Designing a nanobody against an AgmX/PglI C-terminal domain

A lysine on one of the target's helices marks this site, its long, charged side chain set among small and hydrophobic neighbors. The target is an AgmX/PglI C-terminal domain-containing protein from Xanthomonadaceae, possibly just one domain of it. Every structure and outcome here is computed, and none has been tested in the laboratory.

Target sequence: MTAFILLALQLATAPVSFEQAKVLADSYEASLSPSAKLALVKTQGGALGAAFEKCGSLAESPIKPFTVVAHVSEIGATDQTWLSGNSSLAQCVQRKLSTATFPANGGRSFYTSYEFTFEP

Starting nanobody: EVQLQASGGGFVQPGGSLRLSCAASGSISSKYFVGWFRQAPGKEREFVSAISGGGLGVSYYADSVKGRFTISRDNSKNTVYLQMNSLRAEDTATYYCAPDGPDIPDDDPDYWGQGTQVTVSS

Numbering runs sequentially along each chain, with no antibody scheme. The starting nanobody's CDR3 meets that lysine, K42, while its CDR2 runs along target residues T117 to E119. Each step changes the nanobody and compares the result with the current lead, initially the starting design.

1. What does I51L do in CDR2, where the isoleucine rests against the target's E119? Prediction: the variant comes out behind, and the model cannot place it reliably on the target. Moving the side chain's branch point may disturb the base of CDR2. I51 stays.

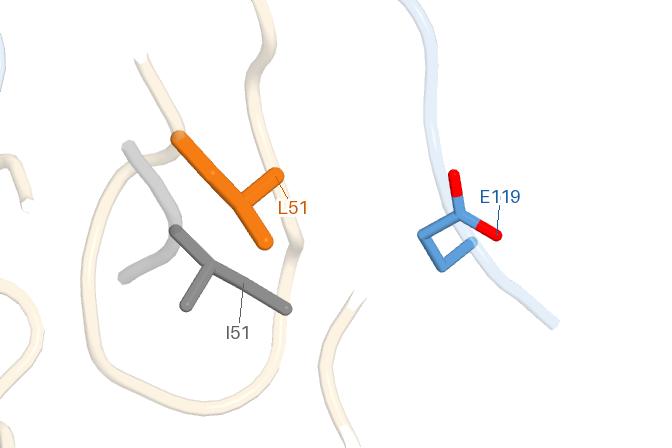
I51L near target E119, with the old side chain gray, the new one orange and target residues blue. Dashes in these pictures mark polar contacts in a single prediction; the description keeps to bonds found in a majority of the models.

2. CDR2's S59 hydrogen-bonds to the target's T117, including backbone to backbone. How does S59P fare? Prediction: binding is expected to be weaker, and no dependable pose emerges. Proline has neither a backbone NH nor a hydroxyl, so it probably cannot sustain this pairing. The serine is kept.

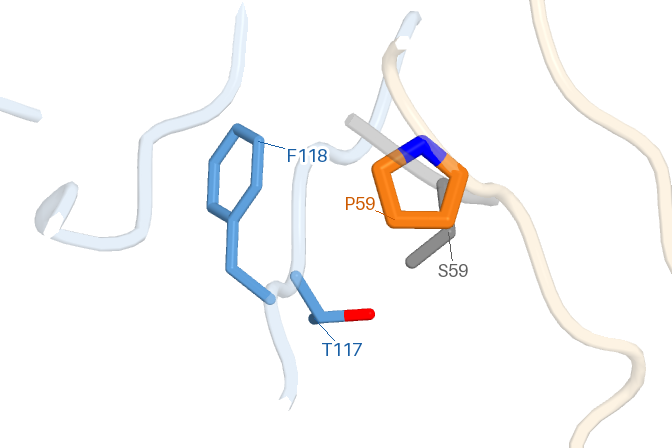
S59P with target T117 and F118.

3. In CDR1, F33 leans on the target's L48. What follows from F33L? Prediction: the two designs are about level. The leucine sits against target G45 instead, apparently trading one modest contact for another. The current lead keeps F33.

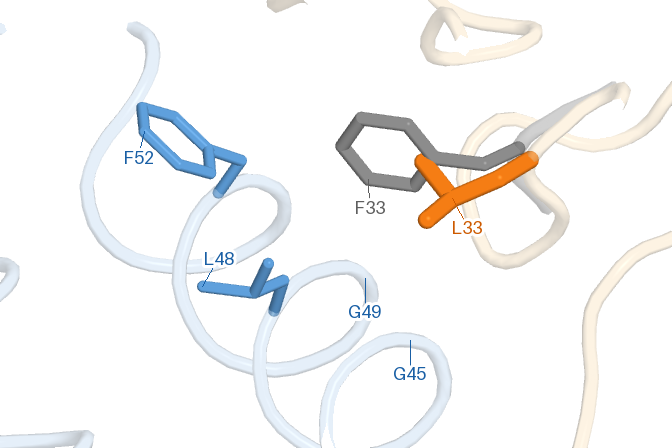
F33L with target G45, L48, G49 and F52.

4. CDR3's P102 only grazes the target's K42 and G46. What is the effect of P102L? Prediction: it destabilizes the complex, leaving the binding position uncertain. Such light contacts explain little, though proline may help shape the loop in this design. The change is dropped.

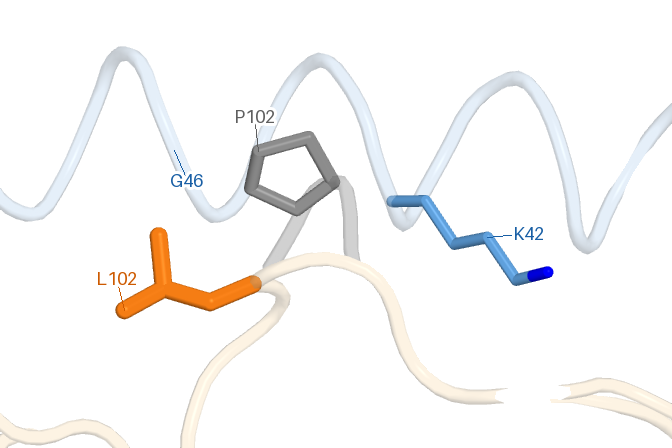
P102L, laid onto the earlier design's pose, with target K42 and G46.

5. What about P105E, at another CDR3 proline that brushes the target's K42? Prediction: the variant falls behind, without a trustworthy pose. Glutamate could pair with lysine, but it may loosen a loop that is already rich in acidic residues. P105 remains.

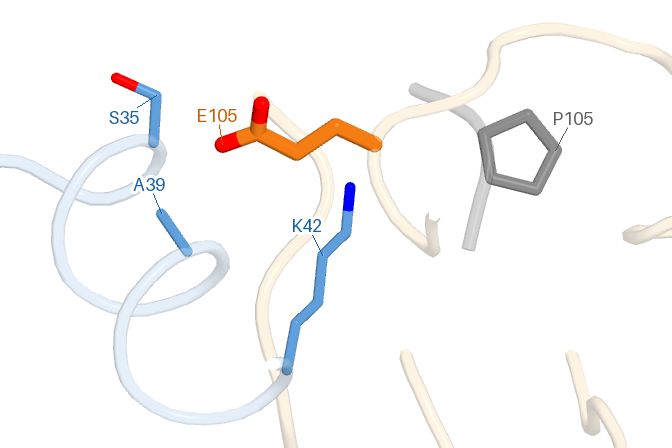
P105E, laid onto the earlier design's pose, with target S35, A39 and K42.

6. D100 in CDR3 makes only faint contact with the target's V41, K42 and G45. How does D100L compare? Prediction: it comes out ahead and becomes the current lead. Leucine settles against V41 and K42, although the nanobody's E44 loses its hydrogen bond to the backbone of target S35. An uncharged side chain probably suits the valine and the lysine's hydrocarbon stem better.

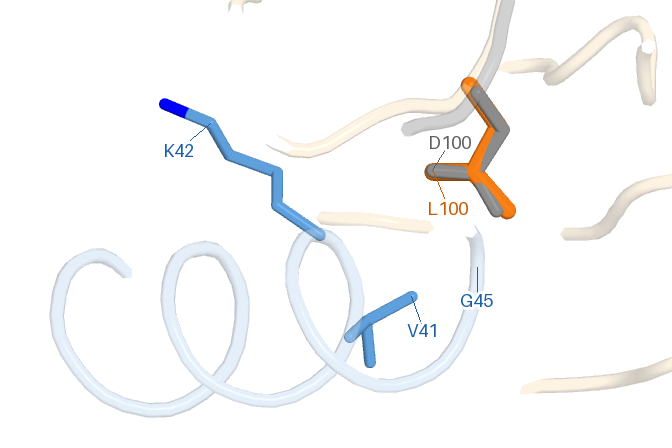
D100L with target V41, K42 and G45.

7. In the current lead, CDR1's K31 lies against the target's E53. Does K31R make a difference? Prediction: binding is essentially unchanged. Arginine keeps the positive charge but only skims target G49, suggesting that the E53 contact contributes little. K31 is retained.

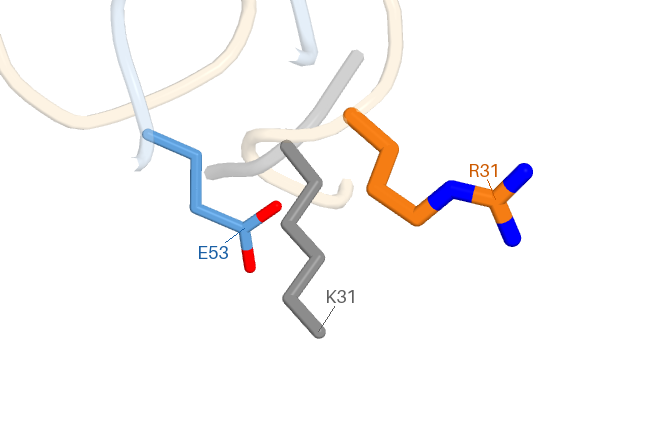
K31R with target E53.

8. CDR3's L100 now rests on the target's V41 and K42. What happens with L100S? Prediction: binding is expected to be much weaker, and the model finds no convincing pose. Serine is probably too short to fill the space beside V41. L100 carries forward.

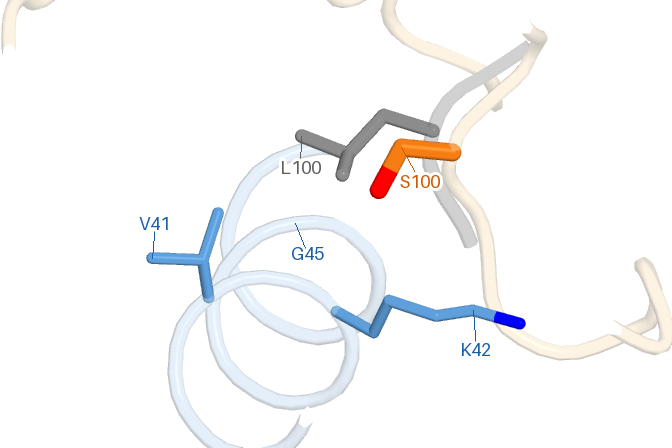
L100S with target V41, K42 and G45.

9. How does G101T fare at a CDR3 glycine that just reaches the target's K42? Prediction: it stabilizes the complex and joins the current lead. Threonine hardly touches K42 either, but the nanobody's P102 now presses on that lysine and its F33 meets target F52. The benefit may be indirect, through a less flexible loop.

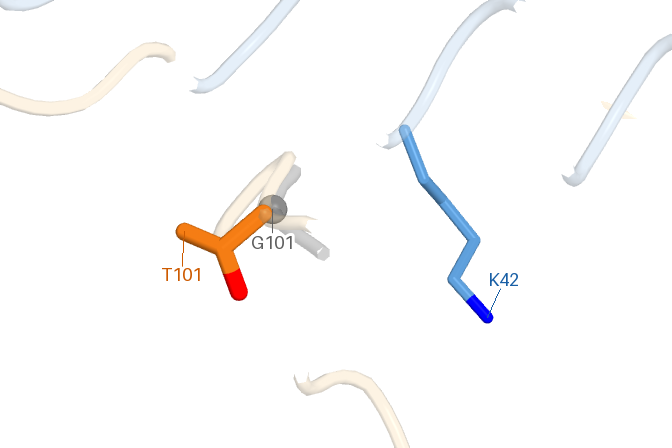
G101T with target K42.

10. G53 in CDR2 has no consistent contact with the target. What does G53A bring? Prediction: the variant comes out ahead and is adopted. Alanine makes no lasting contact either, but the interface shifts. The nanobody's F33 moves from target F52 to G45, its E44 meets P34, and its L56 lies against I63. Its Y60 loses hydrogen bonds to target Q44 and the S113 backbone. These mixed shifts give no clear explanation, though alanine may steady CDR2.

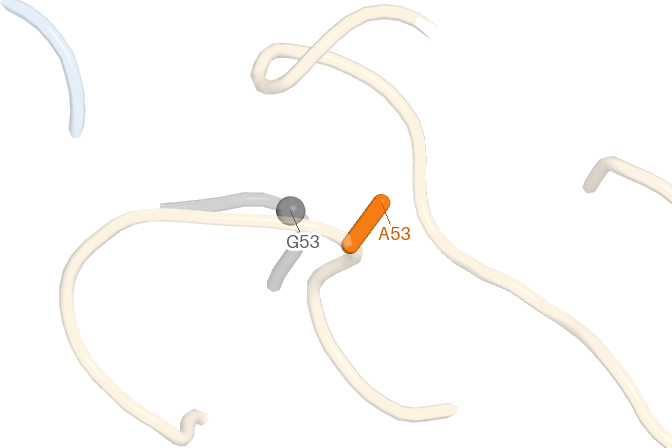
G53A, with no target residue close enough to draw.

11. CDR3's I104 is by now in only slight contact with the target's K42. What comes of I104D? Prediction: the variant lands far behind, even though aspartate lies against K42 and forms a salt bridge with it. The contacts do not explain the loss. Extra negative charge may sit poorly near the nanobody's D103 and D106. I104 stays.

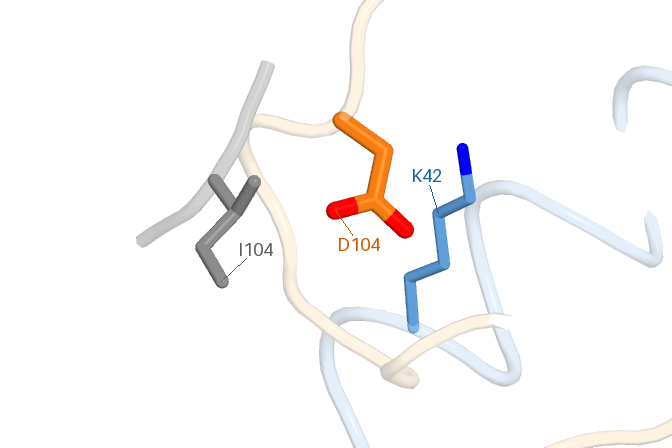
I104D with target K42, the old binder laid onto the new pose.

12. CDR2's L56 contacts the target's F52, G56, A59, I63, L89 and F118, while CDR3's L100 contacts V41 and K42. What does L56I/L100N do? Prediction: the pair stabilizes the complex, and both changes enter the current lead. I56 keeps F52, A59 and F118. N100 rests on V41 and hydrogen-bonds to its backbone, plausibly because the neutral amide has both reach and a donor group. The nanobody's P102 gains contact with K42, while its F33 leaves G45. Neither change is tested alone, so the credit cannot be divided.

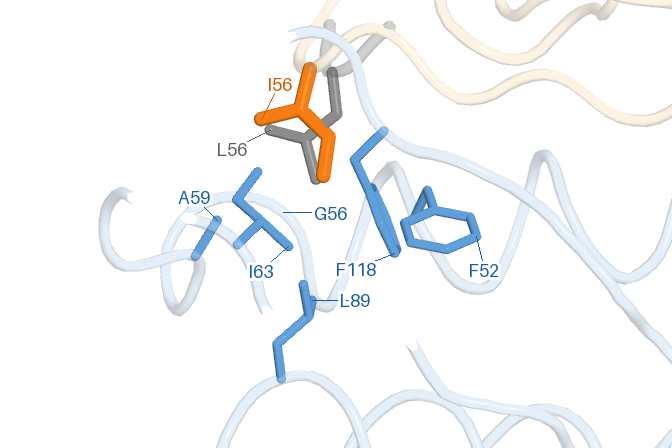
L56I with target F52, G56, A59, I63, L89 and F118.

13. CDR3's P102 now lies across the target's K42, T43 and G46. How does P102I compare? Prediction: there is no clear difference. Isoleucine touches T43, its backbone NH allows a hydrogen bond to the K42 backbone, and the nanobody's K31 meets target E53. The new bond may offset lost packing. The contrast with step 4 could reflect either the side chain or the changed background. P102 is kept.

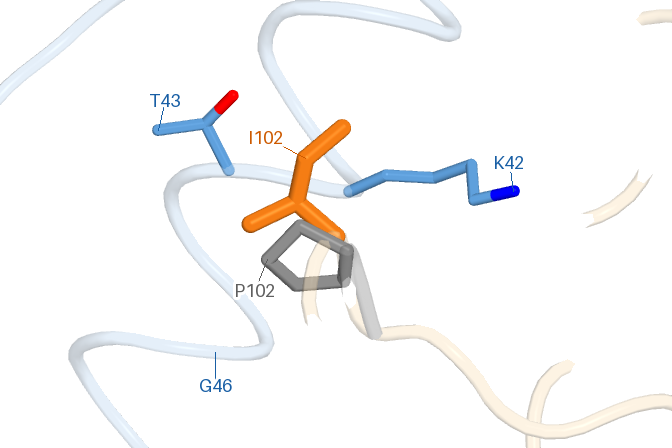
P102I with target K42, T43 and G46.

14. CDR1's K31 now only brushes the target's G49, A50 and E53. What does K31R do in this setting? Prediction: the designs finish about even. Arginine does lie against E53 this time, again suggesting that this contact matters little. The current lead stands.

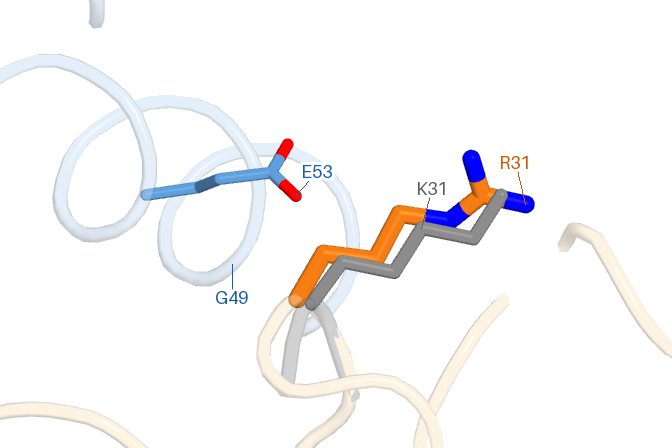
K31R with target G49 and E53.

15. T101 in CDR3 sits at the edge of contact with the target's K42. What follows from T101E? Prediction: binding is expected to be weaker. Glutamate also stays at the edge, with no salt bridge. The nanobody's K31 gains target E53, but its P102 loses G46. An unpaired charge may unsettle the loop, and T101 is retained.

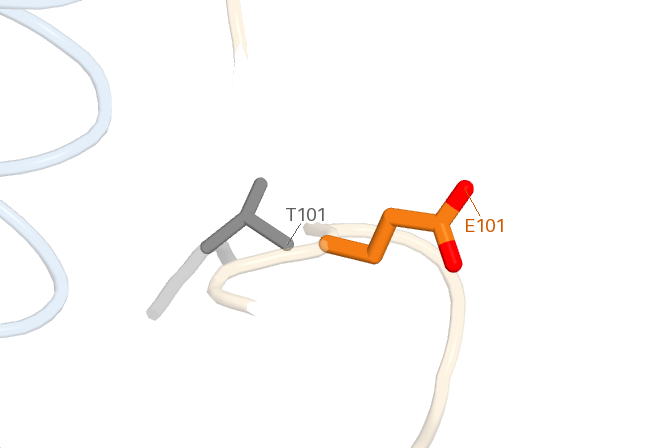
T101E, the old binder laid onto the new pose, with no target residue close enough to draw.

The best design overall comes from step 12 and carries G53A/L56I/D100N/G101T relative to the start. It comes out far ahead of the starting design in the prediction, with a confidently modelled interface.

Final nanobody: EVQLQASGGGFVQPGGSLRLSCAASGSISSKYFVGWFRQAPGKEREFVSAISAGGIGVSYYADSVKGRFTISRDNSKNTVYLQMNSLRAEDTATYYCAPNTPDIPDDDPDYWGQGTQVTVSS

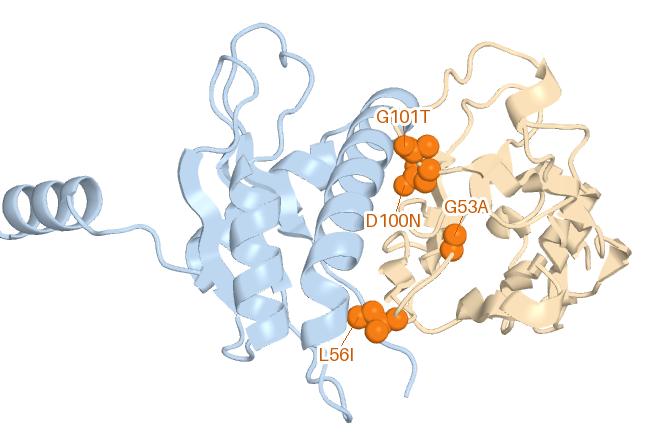
The final complex, with the target pale blue, the nanobody pale orange and side chains that differ from the start as orange spheres.

What does this target want? The predictions favor a CDR2 whose G57 and S59 pair with the backbones of target E119 and T117, while hydrophobic I56 and V58 cover target F52 and F118. The nanobody's F33, F37, F47 and Y60 supply hydrophobic surface for target L38, V41 and L48. Its K66 and D106 form salt bridges with target E115 and K42, respectively.

On the nanobody, the predictions also favor an uncharged residue at 100 that is long enough to reach target V41: leucine, or asparagine as tested alongside I56. Alanine at 53 and threonine at 101 do better than glycine, while I51 and the prolines at 102 and 105 are worth keeping. They disfavor proline at 59, serine at 100 and new acidic residues at 101, 104 or 105, even when one reaches the target's K42.